A protein surface that mixes acidic, basic, polar and greasy side chains poses a chemical problem: a binder must make up for the water it displaces without crowding like charges together. Here that surface belonged to a bacterial galactosyldiacylglycerol synthase, possibly a single domain of it, and the binder was an antibody Fv.

Target: MISLKLKDTGTYLGTVEERDLQVLINQLEEEHKADTDYFICLDTIDLLAENGGSKHLISLLQQAVGESEGVEIAWTKG

Starting design: VH: QITLKESGPTLVKPTQTLTLTCTFSGFSLSTIGMEVSWIRQPPGKALEWLALINGFDFTANNPSLKSRLTVTKDTSKNQVVLTMTNMDPVDTATYYCARSYNGPEFDYWGQGTLVTVSS VL: DIQMTQSPSSLSTSVGDRVTITCRASQGISKYVAWYQQKPGKAPKLLIYEASSLQSGVASRFSGSGSGTDFTFTISSLQPEDVATYFCQQSEMFDETFGQGTKLEIK

Predicted structure:
Amino acid sequence: MISLKLKDTGTYLGTVEERDLQVLINQLEEEHKADTDYFICLDTIDLLAENGGSKHLISLLQQAVGESEGVEIAWTKG
Amino acid sequence: QITLKESGPTLVKPTQTLTLTCTFSGFSLSTIGMEVSWIRQPPGKALEWLALINGFDFTANNPSLKSRLTVTKDTSKNQVVLTMTNMDPVDTATYYCARSYNGPEFDYWGQGTLVTVSS
Amino acid sequence: DIQMTQSPSSLSTSVGDRVTITCRASQGISKYVAWYQQKPGKAPKLLIYEASSLQSGVASRFSGSGSGTDFTFTISSLQPEDVATYFCQQSEMFDETFGQGTKLEIK
């Protein structure tokens, strides 16, 4: 199970499946880094939804972004 | 106390554009995690999801119909509007609006409106 | 898209009997299955979400189980008011798909 959290506060956002993590990696990782955190804005969410993001993943990210310009999230494997 | 209701024409001719309005109460699209979807059911057949919209302008459409569908909202009036172009007799169905909140399942549905497409 | 194959297509049984309906997804959808009841001329009513969670206000005789591709919906003791069509829905992906339904009747 993969846990998503806000990077800055450590606030737990929810748990996603391994395939959701693969979508995050495939769509968001920069070629020159091995990242476990990502900046998520509305444009990021649209990209993920168009490229295999599950409804559960998208819902968690929409809640995390809310009315803000974007948030940094991090994941851990448990 | 949560209600949704579909309104619009019940009879349209082939090639015409259908416009349906979902008017809801007891919740707001401005609530994070709140979505309204349009779903249709041809007589005697399975349900088919058409489109959704949330309060932050995210939309998604059924890929098989996406060039024909537009979904818009008026959050202050608690309304969501579906526009579907180039109607055909195969589009005859009961059209529902339904909400989902913090999950993809539809927990409240409108009563539905039958739209018949015939010449 | 993800196909939901539901079985049986119809079922006739007696009040008090245990009813079991199954739904199989064409690919893994984790727990993201919902079950609905629909009576003629009415909108669907959500009974079960996330495969096994009972919706608020729904009788405890309804239950669901499964994950991945194989899901089961159960009525522990059929009541007269349970005559309806039941169908599953995958909601893992945005192109949501519904099973074609199981028509449940009482002998």

All structures and outcomes below were computed predictions, and real binding may differ. Binder residues are marked heavy or light, and numbering runs sequentially along each chain instead of following an antibody scheme.

## Mutant 1

Heavy N54H in CDR-H2 was combined with light S91Y and F94Q in CDR-L3. The starting design, the initial running best, could not be placed reliably on the target, so its contacts were unknown. Relative to it, this mutant was predicted to bind worse. Its placement was also uncertain, leaving the decline unexplained.

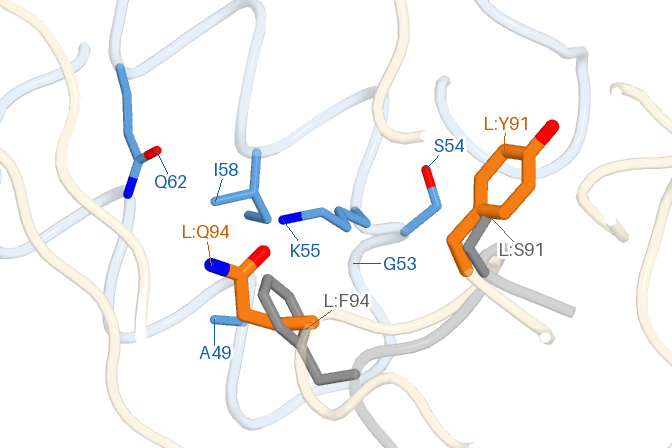
Light F94Q and S91Y near target K55 and I58, with old side chains gray, new ones orange and target residues blue. The close-ups each come from a single predicted structure, whose polar contacts are dashed; a bond that most other predictions lack is treated as absent in the text.

## Mutant 2

Heavy L52F in CDR-H2 and light S30N in CDR-L1 enlarged two residues with no known partners. Predicted affinity declined. No dependable binding geometry emerged to suggest why.

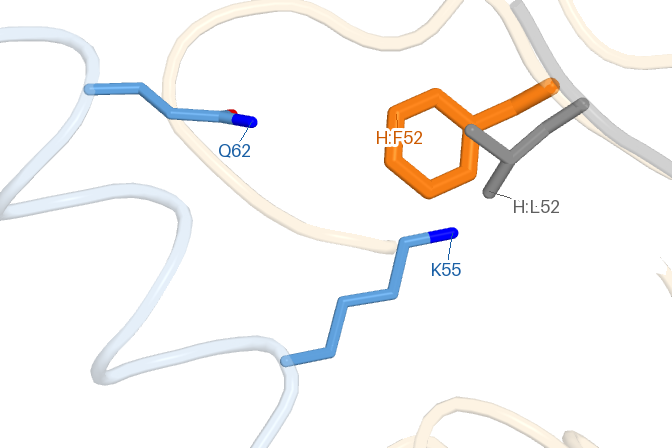
Heavy L52F with target K55 and Q62.

## Mutant 3

Light E92W exchanged a CDR-L3 acid, its contacts undefined, for a bulky indole. It left a weaker predicted binder, still without a settled position on the target.

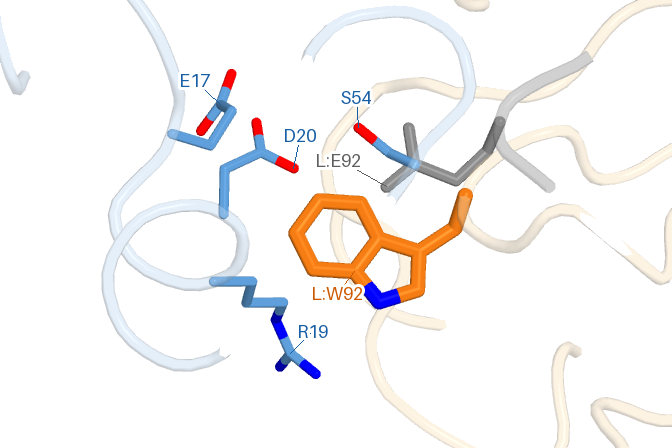
Light E92W with target E17, R19, D20 and S54.

## Mutant 4

Heavy N102F put an aromatic ring in place of a CDR-H3 amide of unknown role. The mutant was expected to bind more weakly. Its contacts could not be assigned, and the starting design remained the running best.

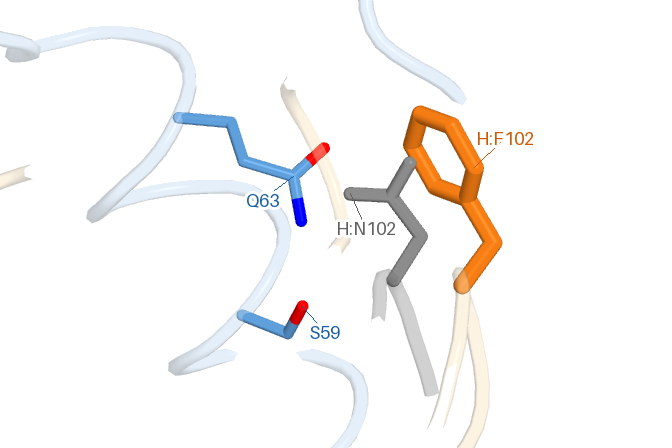
Heavy N102F with target S59 and Q63.

## Mutant 5

Heavy Y101W and light S30R replaced two residues without established contacts. Relative to the running best, the pair was predicted to bind better, and it was carried forward.

An interface could now be read. Light R30 formed salt bridges with target E17 and D20, hydrogen-bonded to S54, and lay against R19 despite their like charges. Heavy W101 made no consistent contact. Charge pairing was the likelier explanation, though neither substitution was tested alone.

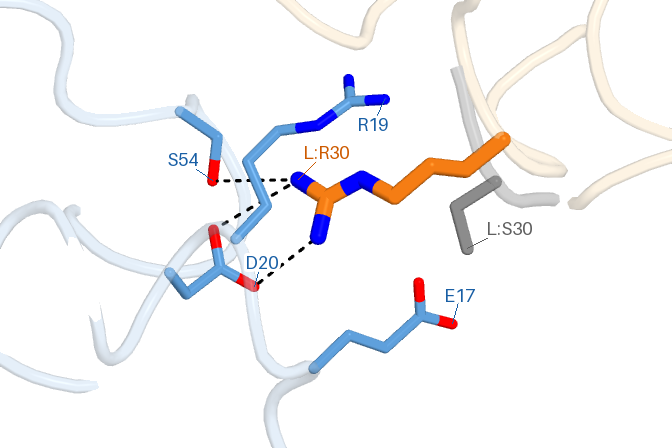
Light S30R with target E17, R19, D20 and S54.

## Mutant 6

Heavy F56L, light S91G and light M93F altered residues that, respectively, rested on target E67, grazed K55 and lay against G52. Predicted affinity fell below the running best.

Heavy L56 met target Q62 instead, and light F93 reached target R19 and S54. Heavy N54 gained a hydrogen bond to target Q62, while light Y32 lost target H56. The new contacts apparently did not repay the old.

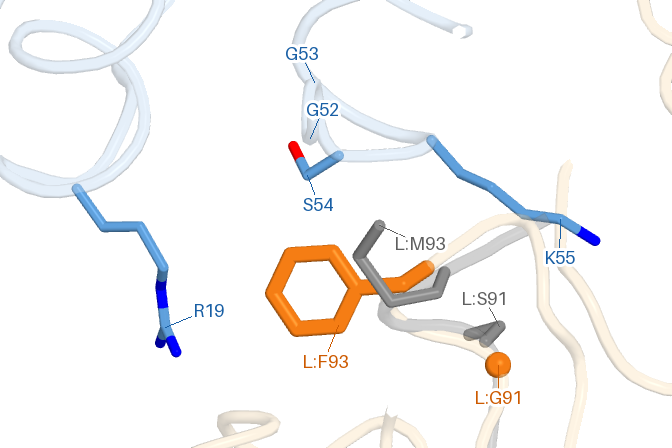
Light M93F and S91G with target R19, G52, S54 and K55.

## Mutant 7

Heavy L52V shortened a residue that skimmed target K55, and heavy F58R replaced a ring lying on target I45 and A49. Together they left a weaker predicted binder.

Heavy V52 had no stable partner, while heavy R58 paired with target D46 and touched Q62. An added salt bridge may have been poor compensation for lost hydrophobic packing.

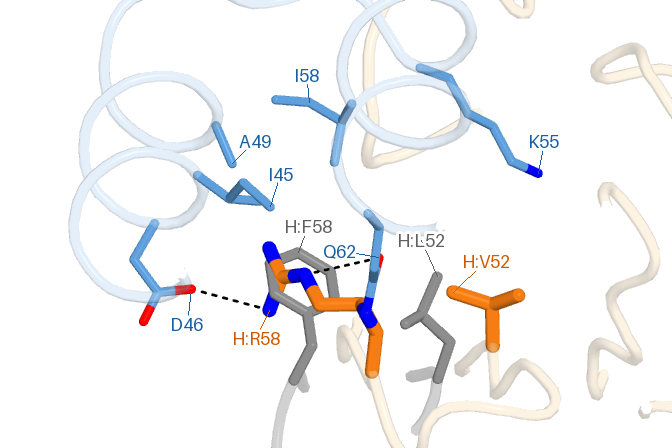
Heavy F58R and L52V with target I45, D46, A49, K55 and Q62.

## Mutant 8

Light E92Y replaced a residue that made a salt bridge with target R19 and a main-chain hydrogen bond with K55. This mutant was expected to bind far more weakly than the running best.

The antibody no longer docked convincingly. Since tryptophan had also fared worse here, the position plausibly needed the negative charge or could not accommodate a large ring.

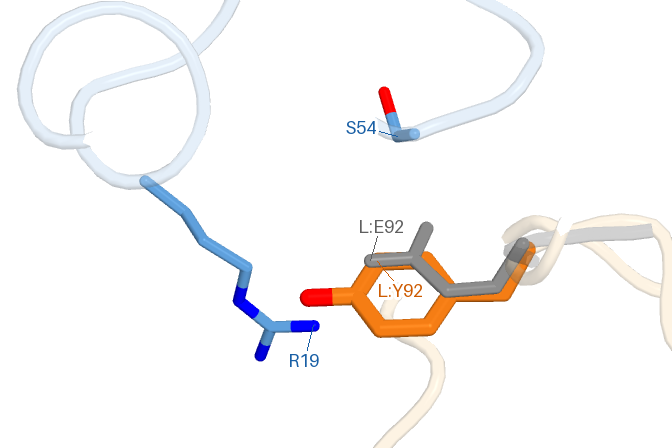
Light E92Y, laid onto the earlier design's pose, with target R19 and S54.

## Mutant 9

Light F94L trimmed a side chain that contacted target A49, K55 and I58. It was predicted to bind better than the running best and was kept.

Light L94 retained only target K55, but heavy E35 gained a salt bridge to that lysine, and heavy F58 traded target A49 for I58. Light R30 lost its bond to target S54, and light Y32 its contact with target H56. The smaller residue may have let the heavy chain settle more favorably.

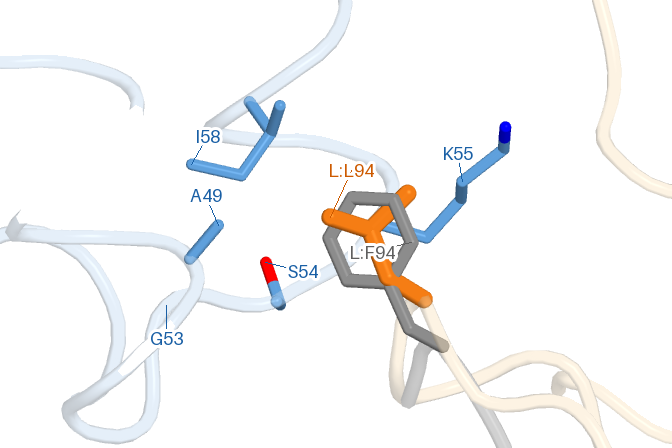
Light F94L with target A49, K55 and I58.

## Mutant 10

Light M93L introduced a branched side chain where methionine had rested on target G52. Predicted affinity stayed about level, and the running best stood. Leucine only brushed target G52, G53 and K55, suggesting that methionine's packing had contributed little.

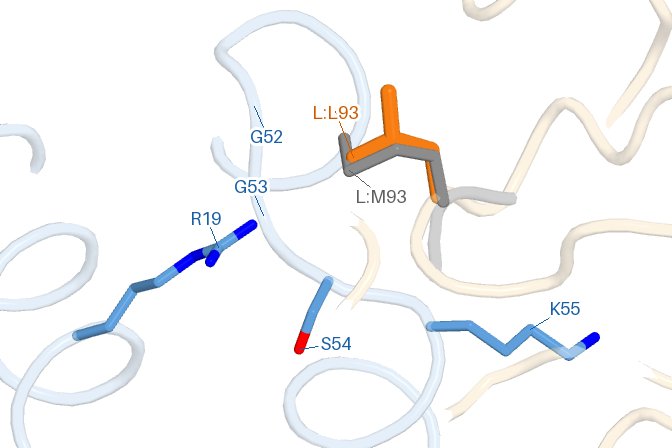
Light M93L with target G52, G53 and K55.

## Mutant 11

Heavy I32H changed a CDR-H1 residue that leaned on target Q63. It left a roughly equal predicted binder and was not retained.

Histidine kept that contact. New hydrogen bonds joined the heavy G33 backbone to target Q63 and heavy N54 to target Q62, perhaps merely replacing bonds to water.

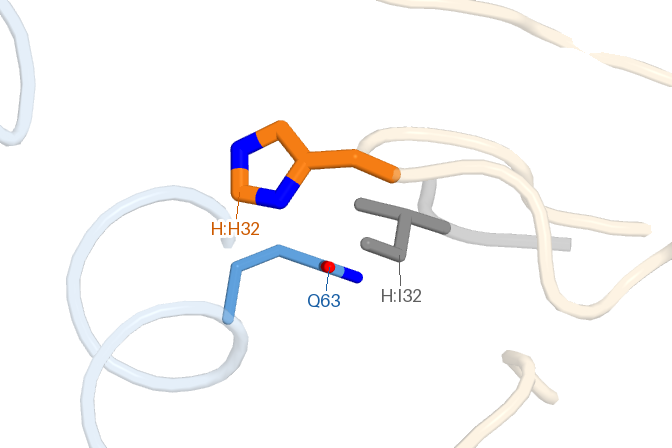
Heavy I32H with target Q63.

## Mutant 12

Heavy F56A removed a ring covering target G66 and E67, while light S91E put an acid where serine had grazed target K55. The mutant was expected to bind far more weakly.

Heavy A56 scarcely reached target L42 and G66, and light E91 formed no salt bridge with the lysine. Lost aromatic packing was a likely cause, although an unpaired charge could also have cost something.

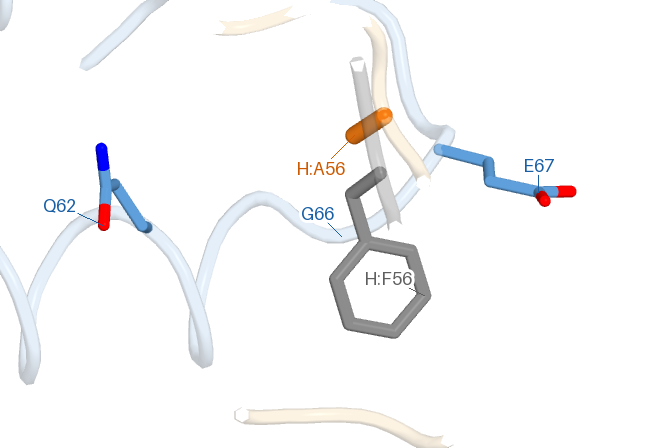
Heavy F56A with target Q62, G66 and E67.

## Mutant 13

Heavy I32S, heavy F58Y and light M93L came together. The isoleucine had touched target Q63, the phenylalanine I45, I58 and Q62, and the methionine G52. Relative to the running best, the combination was predicted to bind better, and all three were kept.

Heavy S32 hydrogen-bonded to target Q63, and heavy N54 to target Q62. Heavy Y58 stayed on target I45 and Q62. Because light M93L alone had been about neutral, the gain probably involved one or both heavy substitutions.

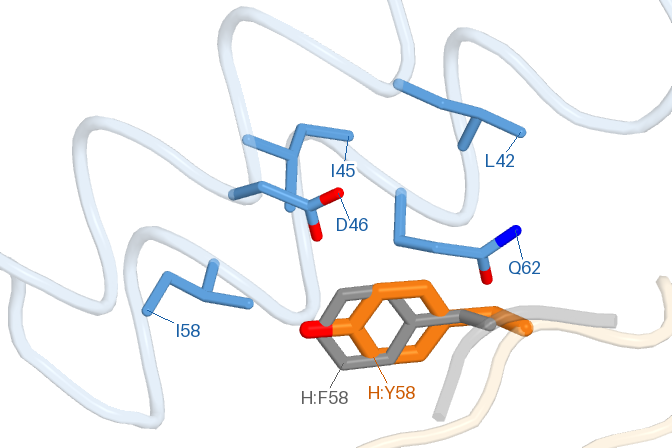
Heavy F58Y with target L42, I45, D46, I58 and Q62.

## Mutant 14

Heavy E35R reversed the charge paired with target K55, heavy F56I replaced the ring on target G66 and E67, and light S91K altered another neighbor of that lysine. Predicted affinity dropped steeply.

No reliable complex remained. Repulsion around target K55 was a reasonable suspect, but could not be separated from loss of the ring.

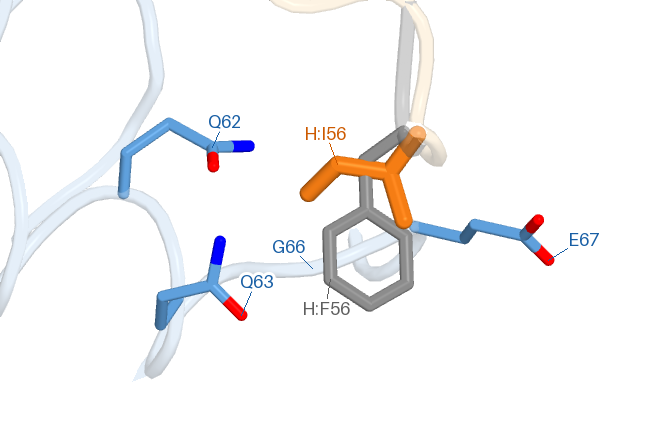
Heavy F56I, laid onto the earlier design's pose, with target Q62, Q63, G66 and E67.

## Mutant 15

Heavy Y58F removed the hydroxyl from a ring on target I45 and Q62. Light R30D reversed the charge facing target E17 and D20, and light L94S replaced a leucine against target K55. They left a much weaker predicted binder.

Its position on the target became uncertain. An acid facing two acids was probably unfavorable, though the other substitutions may have contributed.

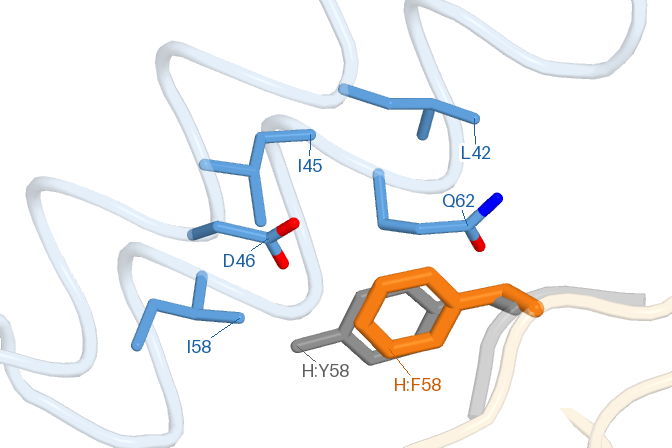
Heavy Y58F, laid onto the earlier design's pose, with target I45, D46 and Q62.

## Mutant 16

Heavy G33N and N54F changed residues hydrogen-bonded to target Q63 and Q62, respectively, and light S91N changed one at the fringe of target K55. The mutant was expected to bind more tightly and became the running best.

Heavy N33 kept the backbone bond, heavy F54 lay across target S59 and Q62, and light N91 remained marginal. Heavy Y58 added packing with target L42 and I58 and a hydrogen bond to D46, while heavy S32 lost its bond to target Q63. Broader aromatic coverage plausibly outweighed the lost bonds, though no substitution was isolated.

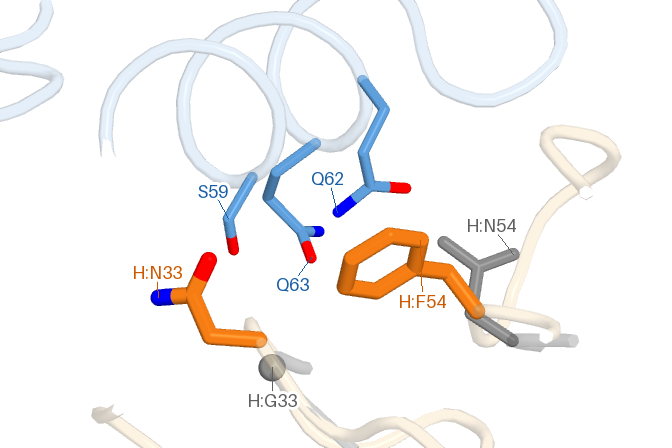
Heavy N54F and G33N with target S59, Q62 and Q63.

## Mutant 17

Heavy F54M replaced the ring on target S59 and Q62, and light R30E replaced the arginine bridging target E17 and D20. Relative to the running best, the pair was predicted to bind worse.

Heavy M54 kept both partners, but heavy N33 lost its bond to target Q63. Light E30 paired with target R19 while sitting close to E17. As with aspartate, an acid seemed ill suited here, although neither was tried alone.

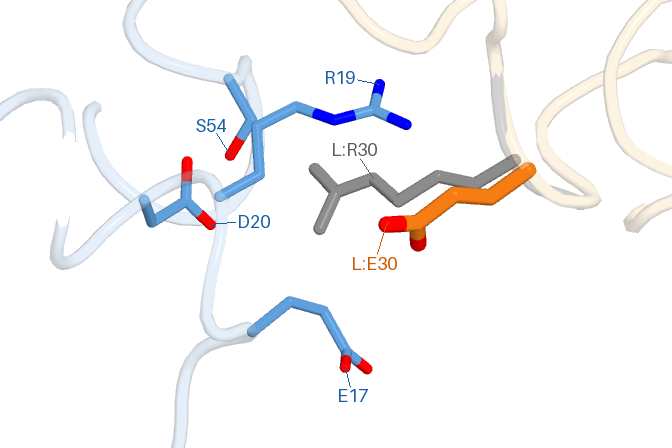
Light R30E with target E17, R19, D20 and S54.

## What the predictions favored

Mutant 16 was the overall best, predicted to bind far better than the start, with moderate confidence in its interface. It carried heavy I32S, G33N, N54F, F58Y and Y101W, and light S30R, S91N, M93L and F94L.

Final design: VH: QITLKESGPTLVKPTQTLTLTCTFSGFSLSTSNMEVSWIRQPPGKALEWLALIFGFDYTANNPSLKSRLTVTKDTSKNQVVLTMTNMDPVDTATYYCARSWNGPEFDYWGQGTLVTVSS VL: DIQMTQSPSSLSTSVGDRVTITCRASQGIRKYVAWYQQKPGKAPKLLIYEASSLQSGVASRFSGSGSGTDFTFTISSLQPEDVATYFCQQNELLDETFGQGTKLEIK

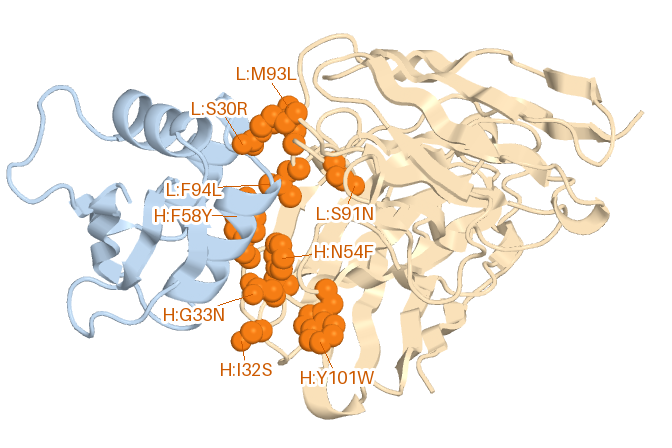
The final complex, with the target pale blue, the binder pale orange and side chains that differ from the start as orange spheres.

The predictions favored matched charges: arginine at light 30 for target E17 and D20, glutamate at light 92 for target R19, and glutamates at heavy 35 and light 96 for target K55. They also favored an aromatic CDR-H2, with heavy F54 on target S59 and Q62, heavy F56 on target Q63, G66 and E67, and heavy Y58 covering target L42, I45 and I58 while hydrogen-bonding to D46. At light 94, finally resting on target I58, leucine was preferred to phenylalanine.

The clearest thing to avoid was an aromatic residue at light 92. Combined substitutions also argued, less directly, against an acid at light 30, positive charges around target K55, and removing the rings at heavy 56 or 58.